# Designing a minibinder against an Imm26 family immunity protein

The target is an Imm26 family immunity protein from Bacillaceae.

Target sequence: MGKKKHDVKVGDVFYIKINGEDKYSYGQVISLGETSECIIIFDITSNSHPEINDIVKNPILFLAQTVTVKIEDNEWGYLGNIDIPDNLTLPEYISDTLDGKVILSYKGEILRKATNDEIETLTTLKSCSPAIVEDAVNSKYGKEEWYPYLDNLLYKK

Starting binder sequence: DKEAELSEALKRAAGDGATAEELGRIAKQYQADKEAVSRFVRSAMAEDQFPPDVMVQFLISFRLMQQ

Predicted complex (target, then binder):
């Protein structure tokens, strides 16, 4: 029997401790796909965990394509599960493949070969490690410096 | 044990700057299934050891080969 892992589900609300501060940032799992997992980070910090209903009412600060392993391993703490925002629009992405095909993906799932118009207009999928998400929250709310790559995580409504 | 050998081979190649194509050939040589590749990619991304875009491109390309 190994370490117990958290079975991550869509709607899971979690926290990340802000380095060097007595406060936390908060996020939610939005989608779980075979090729990527999507999370959002809310624009709220607290030194004690608010109720999840209150957490999810805050504006979305970041949206990231990543992996949920730090939630699974309890490195980021679990708080509960609640429905994801009704008005959240997730982007479609394109990706190059080894045989020269360009595919269209959505919510971490491969849908089909991309059309020429989609290749010309859609953003190439960019994934980030959980460490980059930590850099983003520690830069925004802590003492670490913001660097330009982190602009890719900013949520654009 | 066989998965440990795969993981070690992929880590060595990725550390040497292997492309997603080269990682795919290694996975094929080890007859890896999609779940083993997914576990490797998730672990590699969690440890922040290798470029995330290469890891995800490897995963996507490998899954297409299984279809």

Every structure and outcome here is a computer prediction, with nothing measured in a lab.

## 1. Positions 20 and 52

Does a binder mutant with alanine 20 to leucine and proline 52 to leucine retain less affinity than the starting design, our incumbent? Yes, it is predicted to retain less. Ala20, in helix 2, grazes the target's Leu98, while Pro52, in helix 4, rests against its Cys128. The mutant has no reliable pose, and neither leucine can be singled out.

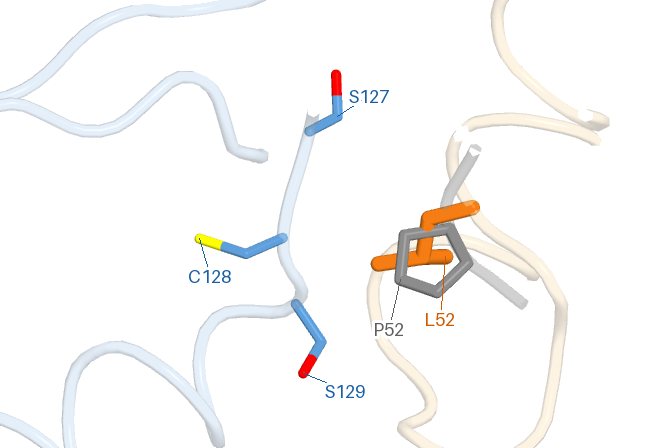
Proline 52 to leucine near the target's Ser127, Cys128 and Ser129, with the old side chain gray, the new one orange and target residues blue. Only one of the repeated predictions is pictured each time, with dashes for its possible hydrogen bonds; only those that persist from model to model count as bonds in the text.

## 2. Position 52

Is proline 52 to phenylalanine, alone, a gain or a loss for binding? A predicted loss. An aromatic ring offers more surface than proline to the target's Cys128, but no convincing pose emerges, so the contacts cannot tell us why.

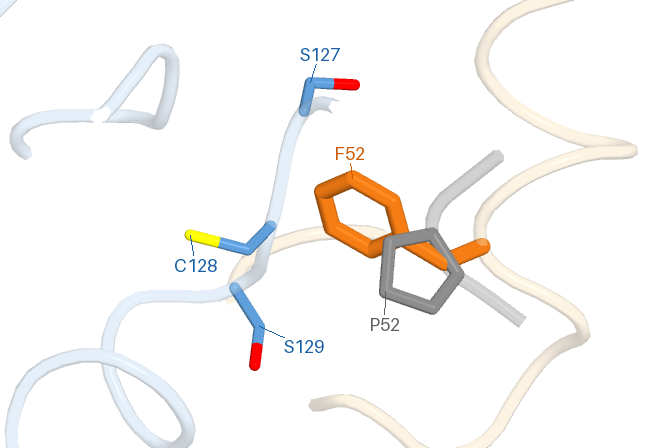
Proline 52 to phenylalanine near the target's Ser127, Cys128 and Ser129.

## 3. Positions 3, 52 and 57

What's the verdict on glutamate 3 to phenylalanine, proline 52 to phenylalanine and glutamine 57 to arginine? Unfavorable: weaker predicted binding. In the incumbent, Glu3 of helix 1 makes no lasting contact, and Gln57 only brushes the target's Asp96. The placement is again uncertain, so the two additions fail to rescue Phe52.

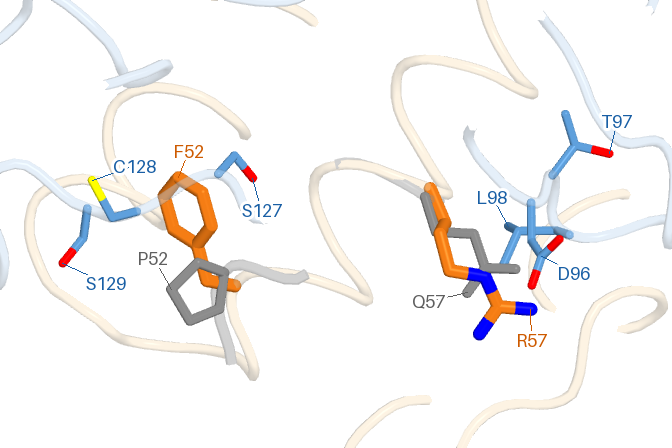
Proline 52 to phenylalanine and glutamine 57 to arginine, with the target's Asp96 to Leu98 and Ser127 to Ser129.

## 4. Positions 38, 50 and 52

Suppose we swap in serine 38 to glutamate, phenylalanine 50 to asparagine and proline 52 to phenylalanine. Is that an upgrade? Yes, a predicted upgrade, and all three carry forward.

The binder shifts, and Phe52 spreads across the target's Thr66, Val67, Ser127, Cys128 and Ser129. Loop residue Asn50 meets the target's Tyr149, where Phe50 had no stable partner; position 38 has none before or after. The binder's Lys11 gains a salt bridge to the target's Glu37 as Arg42 loses its own, and Ser7 gains a hydrogen bond to the backbone of the target's Glu34. Since Phe52 alone was a loss, it seems to need one or both companions.

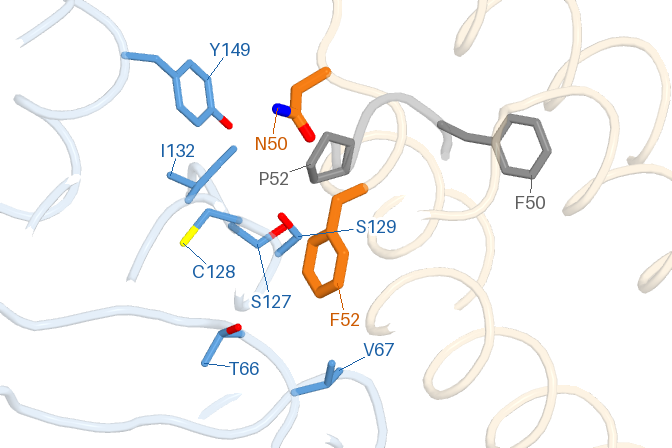
Proline 52 to phenylalanine and phenylalanine 50 to asparagine, with target residues including Thr66, Val67, Cys128 and Tyr149.

## 5. Positions 52 and 63

Do phenylalanine 52 to isoleucine and arginine 63 to tyrosine leave less affinity than the new incumbent has? Yes, far less in the prediction, with no dependable pose. The mutant gives up both the broad ring of Phe52 and the charge that pairs Arg63, in helix 4, with the target's Glu34. Either change could be responsible.

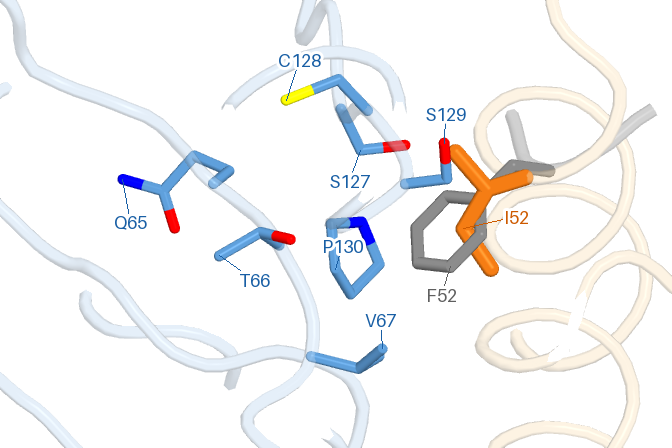
Phenylalanine 52 to isoleucine, with the target's Gln65 to Val67 and Ser127 to Pro130.

## 6. Positions 58 and 63

Would you call phenylalanine 58 to tryptophan with arginine 63 to valine a gain or a loss? A large predicted loss. Phe58 lies against the target's Leu98, where tryptophan may be too bulky, and valine cannot keep the salt bridge to its Glu34. Without a trustworthy pose, both explanations remain guesses.

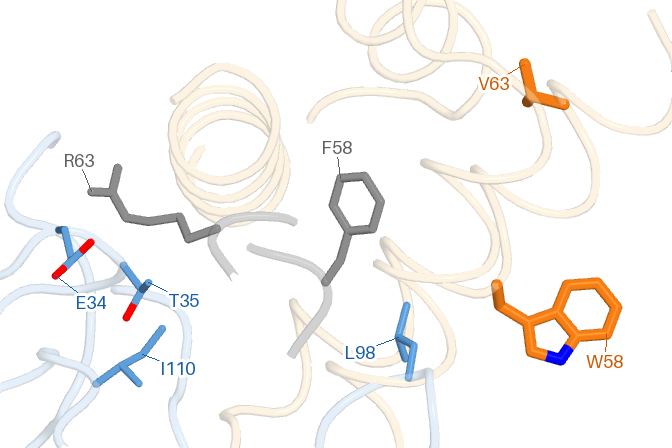
Arginine 63 to valine and phenylalanine 58 to tryptophan, laid onto the incumbent's pose, with the target's Glu34, Thr35, Leu98 and Ile110.

## 7. Positions 11, 60 and 63

What's the verdict on lysine 11 to arginine, isoleucine 60 to glutamine and arginine 63 to alanine? Unfavorable: binding is modelled as weaker.

Arg11 keeps the salt bridge to the target's Glu37 and adds one to Glu72. Gln60 gains a hydrogen bond to the target's Ser95, but loses Thr97 and sets a polar group against Ile103 and Ile110. Ala63 cannot pair with the target's Glu34. Plausibly, the new polar contacts do not repay the lost charge pair and hydrophobic fit.

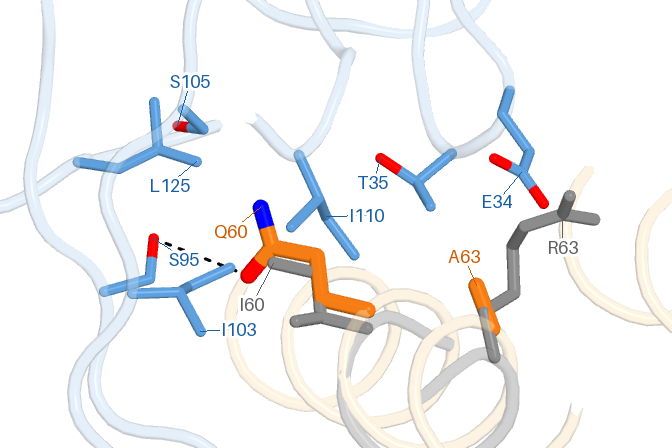
Isoleucine 60 to glutamine and arginine 63 to alanine, with target residues including Glu34, Ser95, Ile103 and Ile110.

## 8. Position 56

Suppose we try valine 56 to alanine. Is that an upgrade? No, a steep predicted downgrade, with no settled pose. Val56, in helix 4, makes only light contact with the target's Thr35, Ser36, Leu125 and Ser127. It may fill a space among them that alanine leaves empty, so light contacts need not mean a dispensable residue.

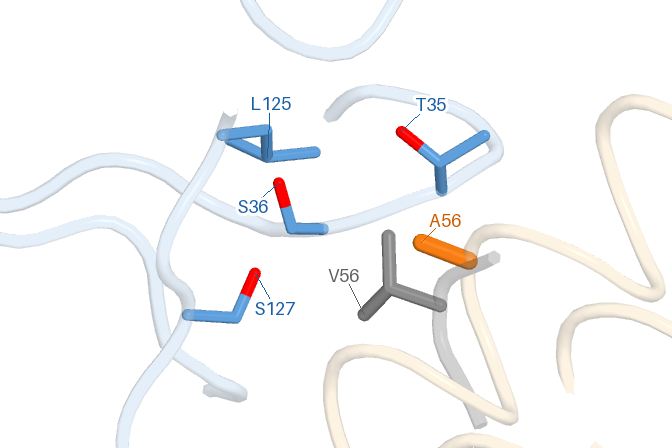
Valine 56 to alanine among the target's Thr35, Ser36, Leu125 and Ser127.

## 9. Position 12

Does the arginine 12 to tryptophan mutant retain less affinity than the incumbent? Yes, much less is predicted, and its placement becomes uncertain. From helix 1, Arg12 lies against the target's Val69 and forms salt bridges with Glu72 and Asp73, despite the like charge of Lys5 nearby. Tryptophan offers hydrophobic surface but no charge for those two acids.

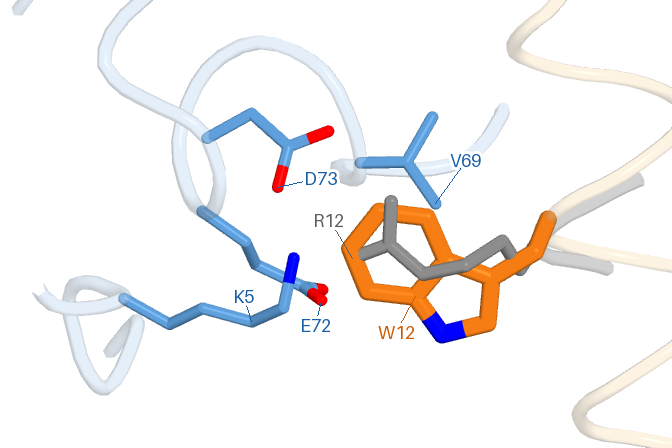
Arginine 12 to tryptophan near the target's Lys5, Val69, Glu72 and Asp73.

## 10. Position 12

Is arginine 12 to glutamate a gain or a loss? A heavy predicted loss, again without a reliable pose. Glutamate might suit the target's Lys5, but it would face Glu72 and Asp73 with their own charge. The acidic pair appears to matter more.

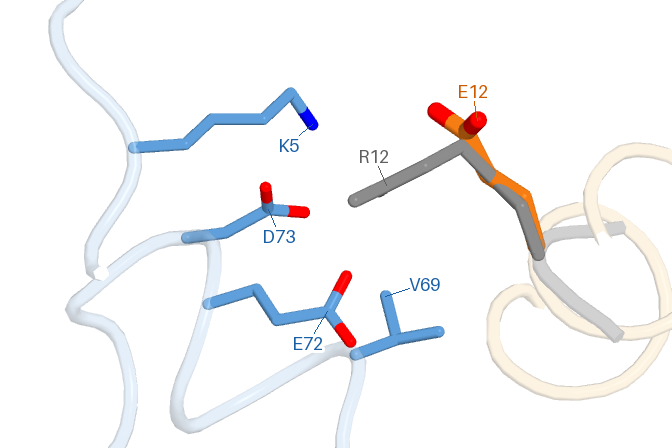
Arginine 12 to glutamate near the target's Lys5, Val69, Glu72 and Asp73.

## 11. Position 63

What's the verdict on arginine 63 to tyrosine by itself? Strongly unfavorable: far weaker predicted binding and no convincing pose. A neutral ring seems a poor substitute for the flexible, positive side chain that pairs with the target's Glu34. This mutation alone could account for mutant 5, which leaves Ile52 unjudged.

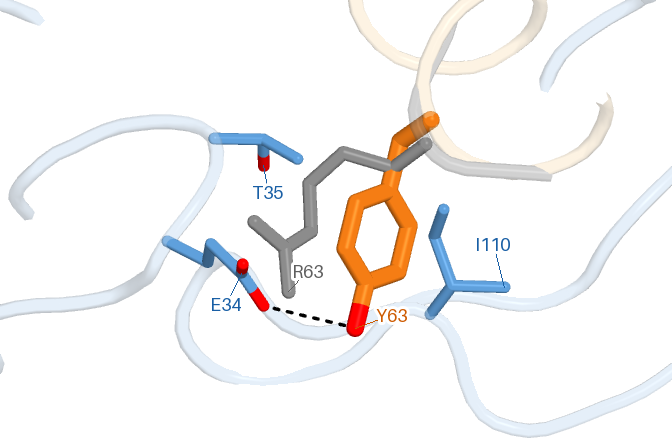
Arginine 63 to tyrosine near the target's Glu34, Thr35 and Ile110.

## 12. Position 12

Suppose we put in arginine 12 to serine. Would binding improve? No, it is predicted to fall sharply, with no dependable pose. Serine brings neither bulk nor a repelling charge, so the likeliest common cause at this position is the loss of arginine's salt bridges to the target's Glu72 and Asp73.

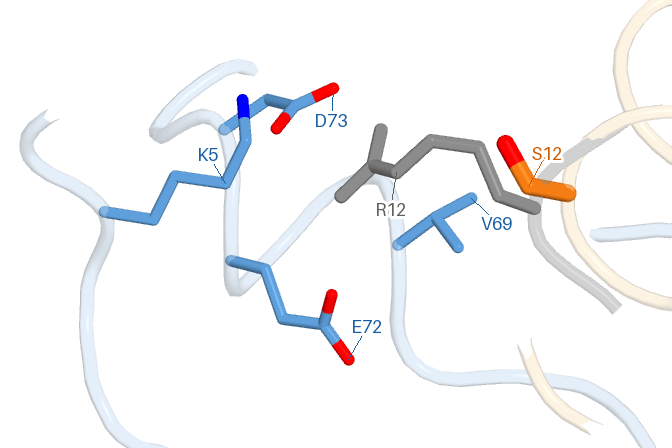
Arginine 12 to serine, laid onto the incumbent's pose, with the target's Lys5, Val69, Glu72 and Asp73.

## 13. Position 3

Does glutamate 3 to phenylalanine leave less affinity than the incumbent has? No, the mutant is predicted to hold more, and it becomes the incumbent.

Where Glu3 had no steady partner, Phe3 lies against the target's Glu34, whose side chain has carbon atoms a ring can cover. Removing a negative charge may help too. The binder's Phe40 now reaches the target's Leu98, and Asn50 hydrogen-bonds to the backbone of its Ser127. This mutation was also in mutant 3, so a loss for a group does not condemn each member.

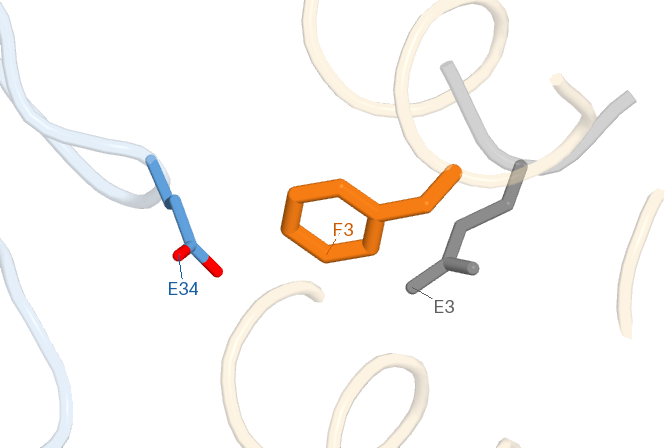
Glutamate 3 to phenylalanine beside the target's Glu34.

## 14. Positions 40 and 63

Is phenylalanine 40 to tryptophan with arginine 63 to histidine a gain or a loss? A loss, by the prediction. Trp40, in helix 3, keeps the target's Leu98 and adds Thr97. His63 still touches the target's Ile110 but forms no salt bridge with Glu34, perhaps because it is shorter and mostly uncharged. The binder's Asn50 and Asp53 also each lose a hydrogen bond to the target's Ser127.

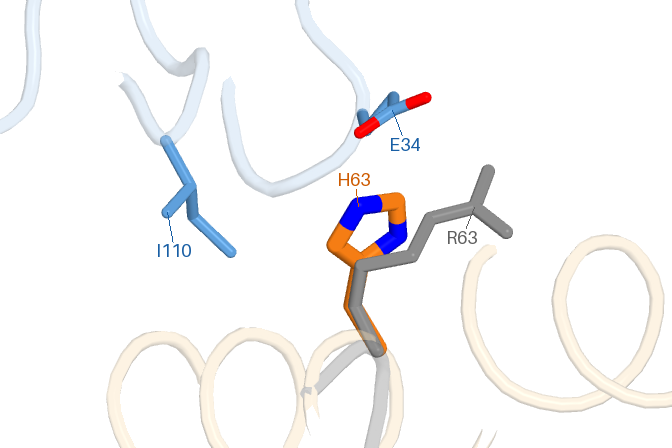
Arginine 63 to histidine near the target's Glu34 and Ile110.

## 15. Positions 7 and 31

What's the verdict on serine 7 to alanine and glutamine 31 to phenylalanine? Very favorable: much stronger predicted binding, and both carry forward.

Ala7 gives up serine's hydrogen bond to the backbone of the target's Glu34, though alanine generally stabilizes a helix. Loop residue Gln31 had no lasting contact, whereas Phe31 joins the binder's Phe40 and Phe58 around the target's Leu98. Enclosing that leucine is an attractive explanation, but neither mutation is tested alone.

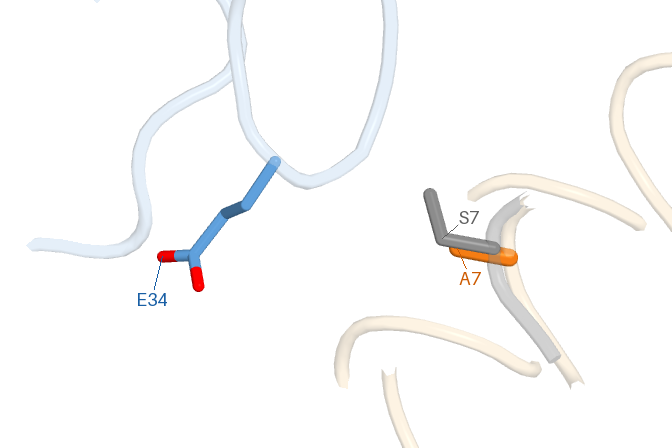
Serine 7 to alanine beside the target's Glu34.

## 16. Positions 47, 57 and 58

Suppose we combine glutamate 47 to glycine, glutamine 57 to arginine and phenylalanine 58 to leucine. Is that an upgrade? No, more of a wash in the prediction, so the incumbent stays. Position 47 has no stable contact either way. Arg57 turns a glancing touch on the target's Asp96 into packing and a hydrogen bond to its backbone, while Leu58 loosens the hold on its Leu98. The effects may cancel, or each may be small.

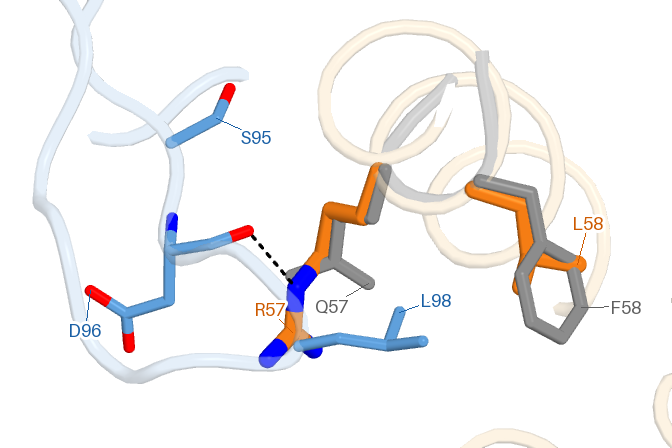
Glutamine 57 to arginine and phenylalanine 58 to leucine, with the target's Ser95, Asp96 and Leu98.

## 17. Positions 28, 40 and 57

Does a mutant with lysine 28 to arginine, phenylalanine 40 to leucine and glutamine 57 to serine retain less affinity? Yes, less is predicted. Position 28 remains without a partner, Leu40 still meets the target's Leu98, and Ser57 hydrogen-bonds to the backbone of its Asp96. The smaller side chain at 40 may cover less, and the binder's Asn50 loses its bond to the target's Ser127, but the contacts give no clear cause.

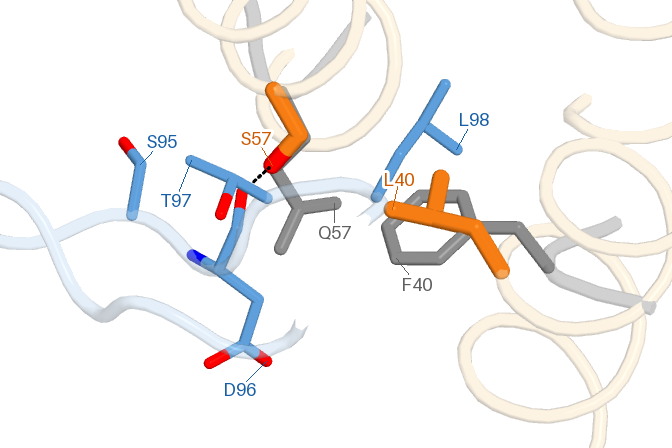
Phenylalanine 40 to leucine and glutamine 57 to serine, with the target's Ser95 to Leu98.

## 18. Positions 36, 52 and 55

Would you count alanine 36 to serine, phenylalanine 52 to tyrosine and methionine 55 to phenylalanine as a gain or a loss? A large predicted loss.

Position 36 grazes the target's Leu98 as before. Tyr52 leaves the target's Thr66 and Val67 and reaches Pro130, while Phe55 presses on Val67, which methionine only brushed. The binder's Asn50 loses its bond to the target's Ser127. The added hydroxyl or the neighboring ring may displace residue 52; we cannot separate the two.

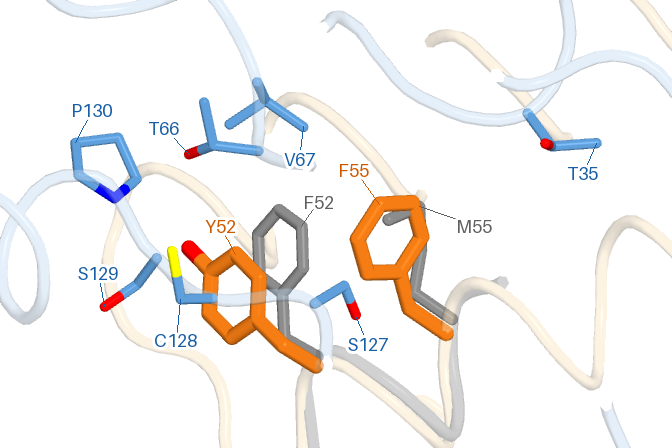
Phenylalanine 52 to tyrosine and methionine 55 to phenylalanine, with the target's Thr35, Thr66, Val67 and Ser127 to Pro130.

## 19. Position 40

What's the verdict on phenylalanine 40 to tryptophan alone? Indifferent: no real change in predicted binding, and Phe40 stays. The larger ring keeps the target's Leu98 and adds Asp96 and Thr97, to no evident benefit. That points to His63 as the trouble in mutant 14, although the incumbent has changed since then.

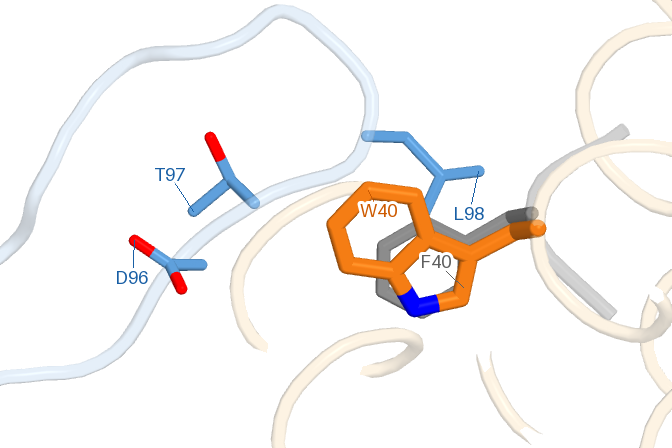
Phenylalanine 40 to tryptophan beside the target's Asp96, Thr97 and Leu98.

## What does this target want from a binder?

The best design is mutant 15, which carries Phe3, Ala7, Phe31, Glu38, Asn50 and Phe52. It has a confidently modelled interface and far stronger predicted binding than the start.

Final binder sequence: DKFAELAEALKRAAGDGATAEELGRIAKQYFADKEAVERFVRSAMAEDQNPFDVMVQFLISFRLMQQ

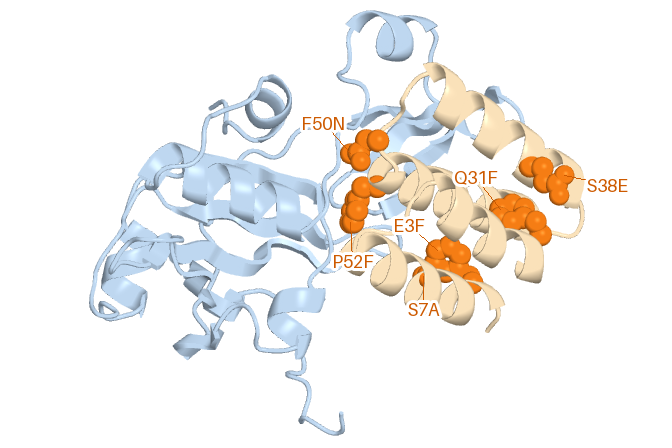
The final complex, with the target pale blue, the binder pale orange and the side chains that differ from the start as orange spheres.

The predictions favor positive side chains facing the target's acids: Arg12 for Glu72 and Asp73, Arg63 for Glu34, and Lys11 for Glu37. Every mutant replacing either arginine fares worse.

They also favor aromatic rings at binder positions 31, 40 and 58 around the target's Leu98, and at position 3 against its Glu34. The binder's Phe52 spans the target's Thr66, Val67 and Ser127 to Ser129, but helps only in company, arriving with Glu38 and Asn50. Nearby, the binder's Asn50 and Asp53 supply hydrogen bonds to the target's Ser127. Helix 4 adds branched hydrophobic residues, with Val56 against the target's Leu125 and Ile60 against its Ile103 and Ile110.

The clearest things to avoid, by these predictions, are removing the positive charge at 12 or 63 and shrinking Val56. Glutamine at 60 and tyrosine at 52 are suspect, though seen only in combinations, and enlarging the ring at 40 adds contact without a predicted gain.